Student: The target is the chi subunit of DNA polymerase III from Gammaproteobacteria, part of the bacterial replication machinery. Its sequence is: MSETCQVDFYILARPTQSAGELACRLAMKAWTQGHSVIVCAESTEQAERLDELMWDCPPGRFLPHQRGEGEAPVGIVTQGEELTREGDLVINLTTEPVPDPSRFRRLLEIVPVSSGRRDASREKYRTYREQGLSPETHKMG

The starting design is a 73-residue minibinder: SAKIIKRIRKKHRKKARKKVRKIFKKLKRQVARLVASGGSYAGVARHRAQADNAIYKYVNKIKRLMAAEIAAQ

Structure prediction before any mutation:
């Protein structure tokens, strides 16, 4: 039986909840479990904010990371940068679906409170379903 | 001033990144040797835990030194 990509949508319940902080916690969990992580940021500005967060998120921890793909266990890329490698985990903070998600063992979609982001999330969910994946949804409340 | 604090933060973070890079290179070598010799998953986990602890200790030391230098401004 061929490997498929496990897709999970994490739906934030309050506008005060940070998608970047959740991404950092999920990436830290993956790192401690021995997995590499790519975090797709919506913009260069978000990538810079993620870089800052990973110095102390979770508090008291440094999440080992770099900008771009490379040897660090967590890489931060921006929307538009090519995801060329296969890997363990991708965390998507953008409004666009991850192209060819089967390159990864797992895809995490983080959906902040915003009508535009929730609409994009529903479209991504349908896109992944059409590709034969079975996304799961987790409310973060 | 904000310029001085930014310079101090950049200086200390550069030191932290250099050390962390060395720790990761060591971890990669340790894991590669273990896998090549048919080593256990538990052995890989031990090496990773050691690297995580080393990073935690060193980066927290750097954060304390950085905070002290900022407070002296």
């Amino acid at each position: 039986m061929s490997e498929t990509c496990q897709v999970d949508f994490y739906i934030l319940a309050r506008p005060t909840q940070s998608a970047g902080e959740l991404a950092c916690r999920l990436a830290m969990k993956a790192w401690t479990q021995g997995h590499s992580v790519i975090v797709c940021a919506e913009s260069t500005e978000q990538a810079e904010r993620l870089d800052e967060l990973m110095w102390d998120c979770p508090p008291g921890r440094f999440l080992p990371h770099q900008r771009g793909e490379g040897e660090a266990p967590v890489g931060i890329v921006t929307q538009g940068e090519e995801l060329t490698r296969e890997g363990d985990l991708v965390i998507n903070l953008t409004t666009e679906p991850v192209p060819d998600p089967s390159r990864f063992r797992r895809l995490l979609e983080i959906v902040p409170v915003s009508s535009g982001r929730r609409d994009a999330s529903r479209e991504k969910y349908r896109t992944y379903r059409e590709q034969g994946l079975s996304p799961e949804t987790h409310k973060m409340g | 001033s904000a310029k001085i604090i930014k310079r101090i933060r950049k200086k200390h973070r550069k030191k932290a990144r250099k050390k962390v890079r060395k720790i990761f290179k060591k971890l990669k070598r340790q894991v590669a040797r273990l896998v090549a010799s048919g080593g256990s998953y538990a052995g890989v986990a031990r090496h990773r835990a050691q690297a995580d602890n080393a990073i935690y200790k060193y980066v927290n030391k750097i954060k304390r030194l950085m905070a002290a230098e900022i407070a002296a401004q």

What site does it cover?

Tutor: Two binder helices lie across a hydrophobic patch formed by the target's W31, W55, F62 and P73. Around it sit the target's acidic D51, E52, D56 and E71, and its basic R61. Every structure here, and every gain, loss or tie, is computed rather than measured.

Student: What do the binder substitutions R17S and Y56H do?

Tutor: The prediction is essentially unchanged, so the start stays. R17 pairs with the target's D51 and lies against W55, while Y56 rests on the target's R61. The variant cannot be placed reliably, so contacts do not explain the tie.

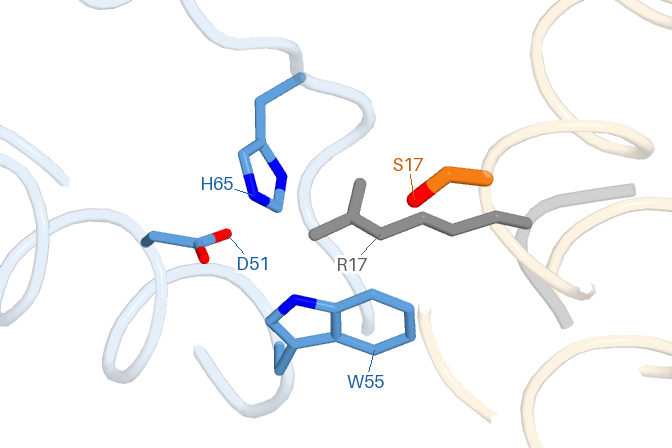
R17S is shown with the old side chain in gray, the new one in orange and the target's D51, W55 and H65 in blue. Throughout, dashed lines are the polar contacts of just the one model drawn; the text follows the consensus of the predictions, so the two can differ.

Student: What about R17V, L27S and D52I?

Tutor: That design comes out behind the start in the prediction. Its placement is uncertain, but it gives up the charges that pair with the target's D51 and R61, and the leucine against the target's W31. Any of these could contribute.

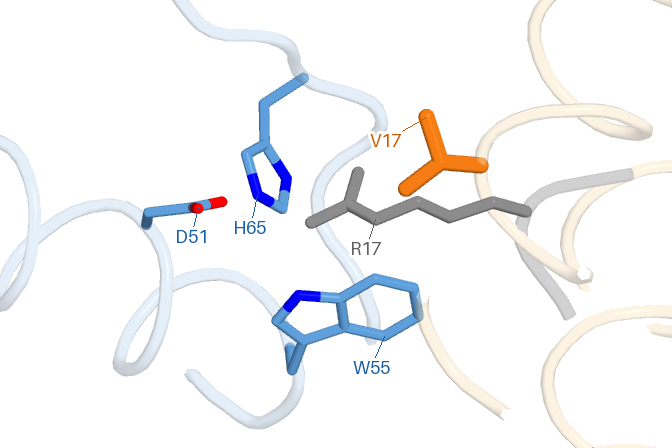
R17V is shown with the target's D51, W55 and H65.

Student: And R13T, F24Y and K63N?

Tutor: They are disfavored by the calculation. In the start, R13 and K63 form salt bridges with the target's E52 and D56, and F24 covers its W31 and P73. Losing positive charge beside those acids may be the cost, though the new arrangement is unresolved.

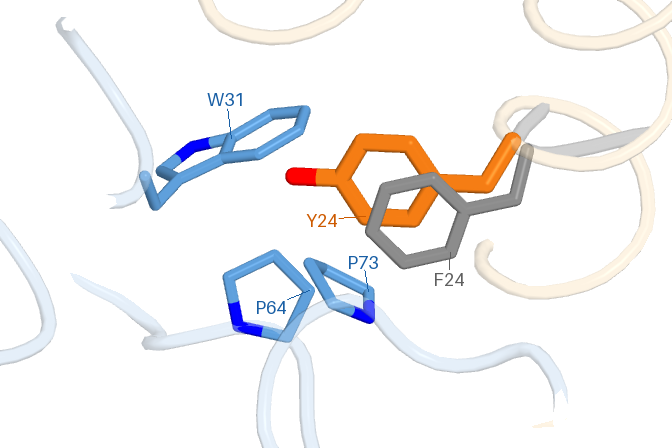
F24Y is laid onto the earlier design's pose, beside the target's W31, P64 and P73.

Student: How does Y56T fare?

Tutor: It brings a large predicted gain and becomes the best design so far. The tyrosine in helix 2 leans on the target's R61, whereas threonine only grazes the loop of G60, R61 and F62. A smaller side chain may let the helix settle more comfortably against that loop.

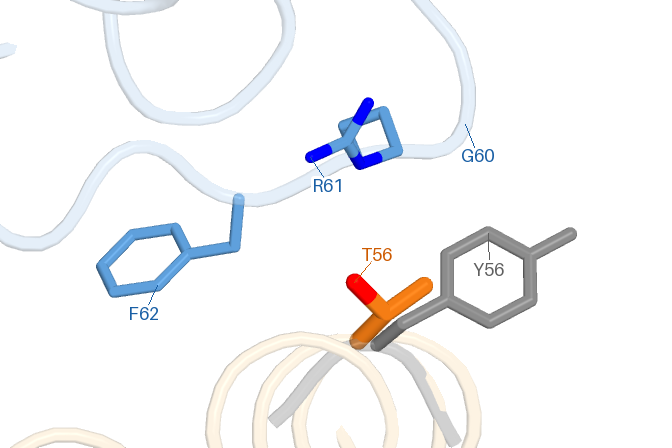
Y56T is shown with the target's G60, R61 and F62.

Student: With T56 kept, what do K25R and R48V do?

Tutor: The pair is computed to be favorable, and both carry forward. In helix 1, K25 has no lasting partner, but R25 forms a salt bridge with the target's E71. In helix 2, R48 meets the target's G34, while V48 also reaches T32. The binder's F24 and I55 gain packing against the target's A72 and P64, and T56 now hydrogen-bonds to its R61. Either substitution, or both, could be responsible.

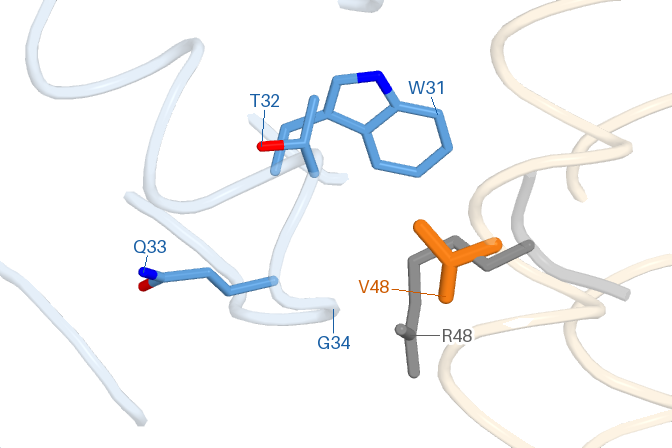
R48V is shown with the target's W31, T32, Q33 and G34.

Student: Suppose that design takes R13L, V48M and I55L.

Tutor: It is much less likely to bind, by the model, and has no dependable pose. Leucine cannot reproduce R13's salt bridge with the target's E52. The other changes may also upset the fit of V48 on the target's T32 and G34, and of I55 among its W31, F62 and P64.

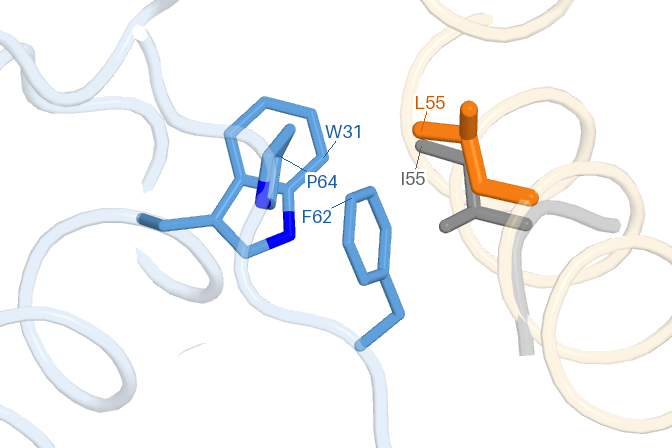
I55L is shown with the target's W31, F62 and P64.

Student: What happens with R25L and V48K?

Tutor: They give a large predicted loss. L25 only brushes the target's E71, although the binder's K28 picks up a salt bridge there. K48 keeps the target's G34 but loses T32, and the binder's T56 loses its hydrogen bond. This suggests that R25, V48 or both help seat the helices.

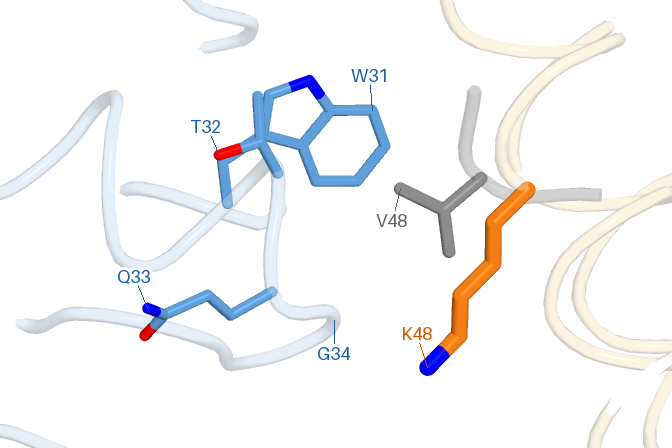
V48K is shown with the target's W31, T32, Q33 and G34.

Student: How about A16W, V48S and T56E?

Tutor: That design falls far behind in the prediction, with no trustworthy placement. Tryptophan may crowd the spot where A16 meets the target's W55. Serine offers less nonpolar surface to the target's T32 and G34, and glutamate replaces the compact threonine bonded to its R61. These effects cannot be separated.

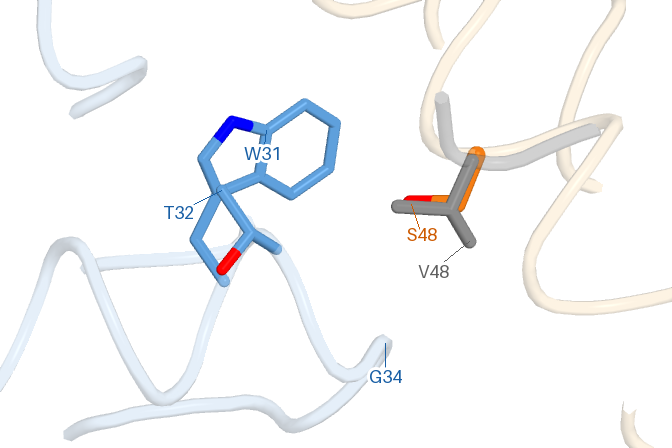
V48S is laid onto the earlier design's pose, beside the target's W31, T32 and G34.

Student: And Y41R alone?

Tutor: The calculation puts it level with the best design so far, so it is not kept. Y41, in helix 2, only skims the target's Q33, and arginine finds no stable partner, so there seems little at stake.

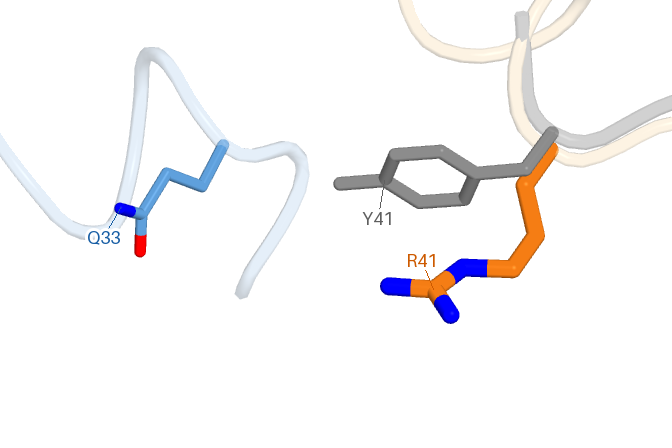
Y41R is shown with the target's Q33.

Student: What does M66E do?

Tutor: It makes no appreciable predicted difference, and M66 stays. Neither side chain at this helix 2 position engages the target steadily. The binder's F24 loses the target's A72, and T56 its bond to the target's R61, without evident cost.

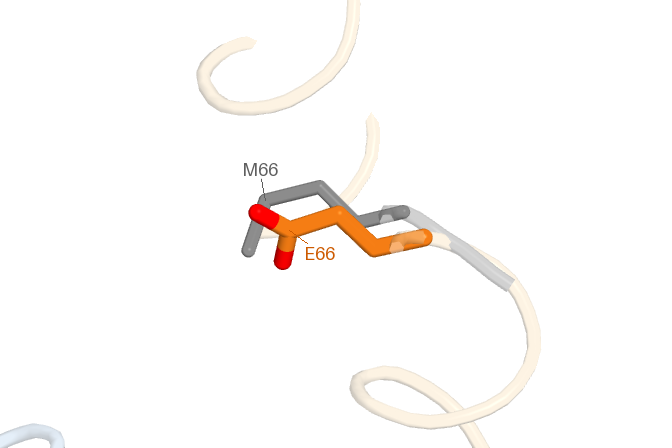
M66E is shown, with no target residue close enough to draw.

Student: What about D52L?

Tutor: It is computed to be strongly unfavorable. D52, in helix 2, rests against the target's W31, hydrogen-bonds to it and forms a salt bridge with R61. The variant's pose is uncertain, but leucine can make neither polar interaction. This spot apparently needs a polar partner despite its aromatic surroundings.

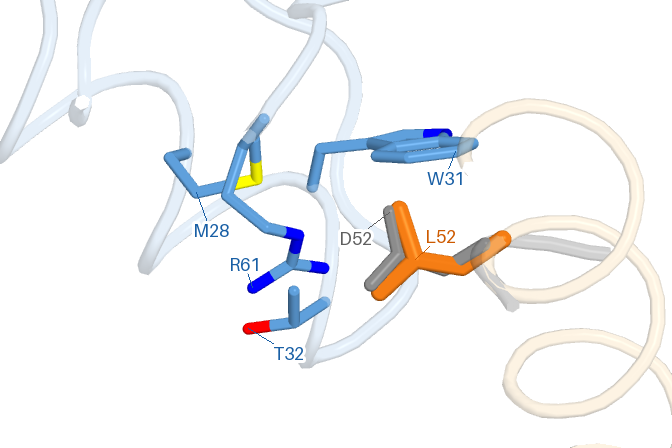
D52L is shown with the target's M28, W31, T32 and R61.

Student: How do R13Q and F24Y fare together?

Tutor: They roughly tie with the best design so far in the prediction, and are not adopted. Q13 still lies on the target's W55 and trades the salt bridge with E52 for a hydrogen bond. The binder's R9 now pairs with that acid, perhaps compensating. Y24 keeps phenylalanine's contacts with the target's W31, E71, A72 and P73.

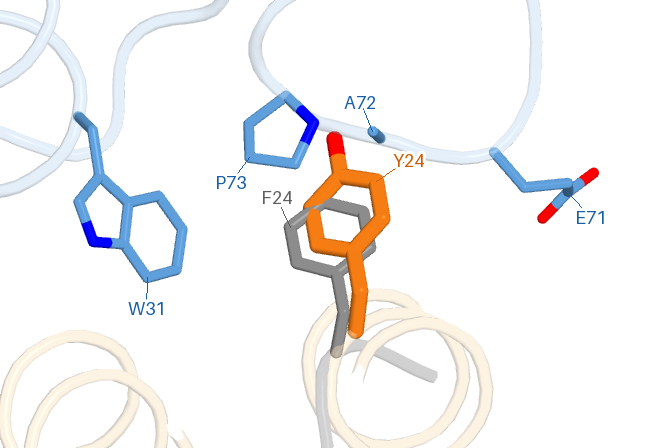
F24Y is shown with the target's W31, E71, A72 and P73.

Student: And R13W?

Tutor: The calculation disfavors it heavily, and no clear pose emerges. Arginine in helix 1 offers both a flexible stem to the target's W55 and a charged tip to E52. A bulky, rigid tryptophan probably cannot serve both.

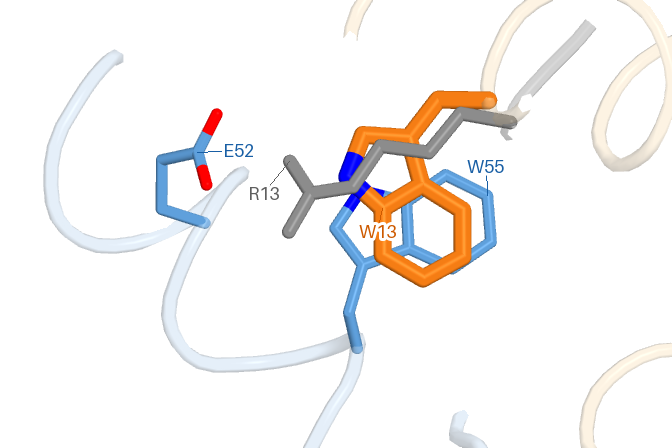
R13W is shown with the target's E52 and W55.

Student: What comes of N60S?

Tutor: The predicted effect is neutral, so N60 remains. This helix 2 asparagine hydrogen-bonds to the backbone of the target's G60, which serine hardly reaches. That bond appears dispensable.

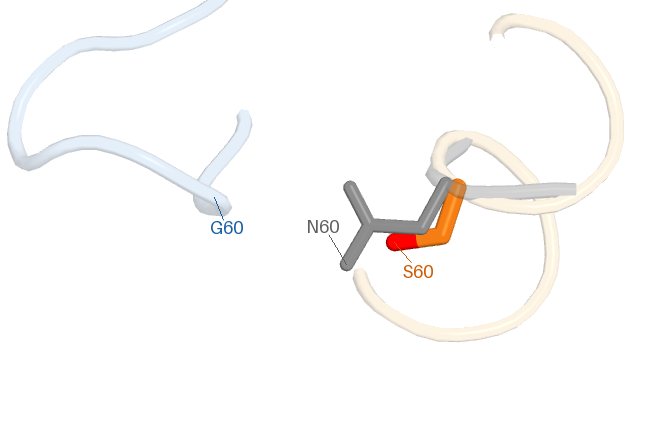
N60S is shown with the target's G60.

Student: How about V59F?

Tutor: It is a predicted loss. Both side chains contact the target's W55 and F62, but with phenylalanine the binder's R17, T56 and N60 lose hydrogen bonds to the target's H65, R61 and G60, respectively. The larger ring in helix 2 may shift the binder out of its preferred position.

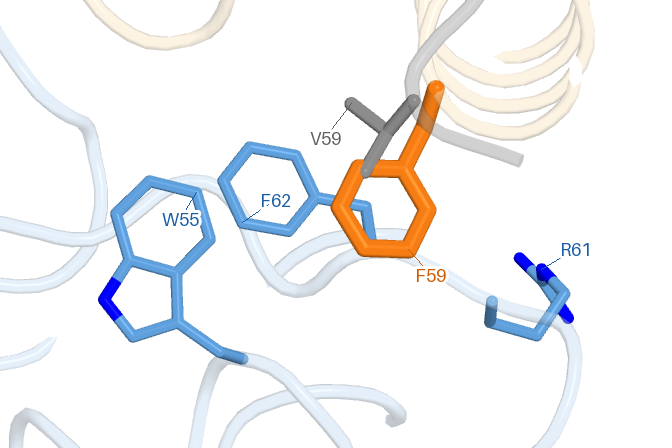
V59F is shown with the target's W55, R61 and F62.

Student: What do R17Q, F24L and D52Q do?

Tutor: By the model, they make binding less likely. Q17 keeps the target's W55 but loses D51 and H65, and L24 retains only the target's P73. Q52 no longer hydrogen-bonds to the target's W31, and its salt bridge with R61 becomes a hydrogen bond. The binder's L27 and V59 also lose packing, so the cost may be spread widely.

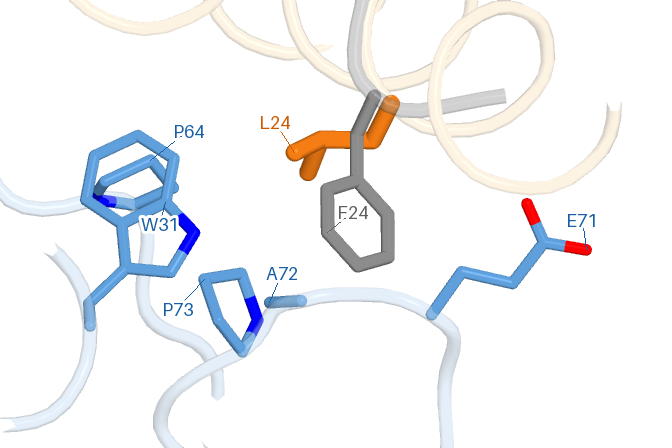
F24L is shown with the target's W31, P64, E71, A72 and P73.

Student: And F24L with Y41N and A45L?

Tutor: This design comes out ahead in the prediction and becomes the best design so far. L24 keeps the target's W31 and P73 while giving up E71 and A72. N41 loses tyrosine's faint touch on the target's Q33, but L45 settles against that residue, where alanine has no steady contact. The binder's V48 also shifts from the target's G34 to W31. The new packing may help, but no single substitution can take the credit.

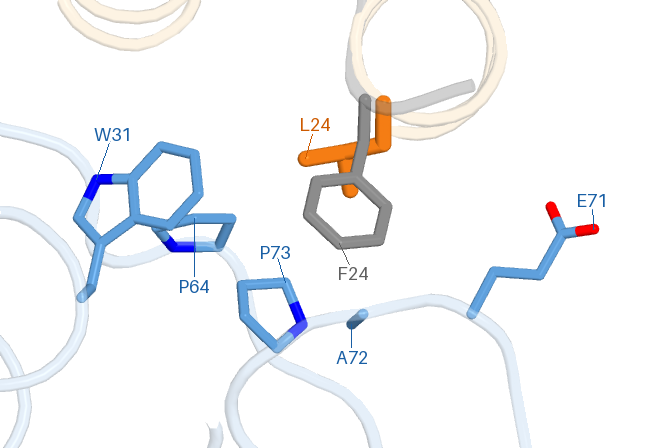
F24L is shown beside the target's W31, P64, E71, A72 and P73.

Student: Which design is best overall?

Tutor: That one, far ahead of the start in the prediction and with a confidently modelled interface. It carries F24L, K25R, Y41N, A45L, R48V and Y56T: SAKIIKRIRKKHRKKARKKVRKILRKLKRQVARLVASGGSNAGVLRHVAQADNAITKYVNKIKRLMAAEIAAQ

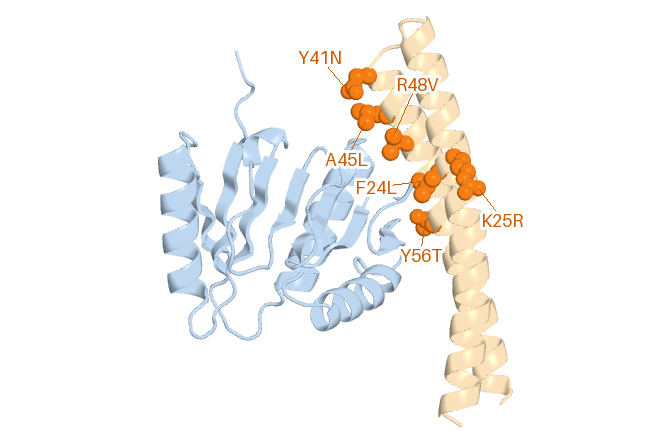
The final complex is shown with the target in pale blue, the binder in pale orange and the side chains that differ from the start as orange spheres.

Student: So what does this target want from a binder?

Tutor: The predictions favor modestly sized nonpolar side chains over the target's W55, F62, W31 and P73, supplied by the binder's A16, V20, L24, L27, I55 and V59. The binder's V48 and L45 extend that surface to the target's T32 and Q33, though neither is tested alone. Beside the target's R61, a compact threonine at binder position 56 has the clearest support.

Around this core, the predictions favor matched polar groups: aspartate at binder position 52 for the target's W31 and R61, and a flexible polar residue, arginine or perhaps glutamine, at 13 for its E52 and W55. The binder's R17, R25 and K63 meet the target's D51, E71 and D56, although their individual worth is less certain. Positions 41, 60 and 66 tolerate the changes tried. The predictions argue against bulky aromatics at 13, 56 and 59, a hydrophobic replacement for D52, and giving up R25 and V48 together.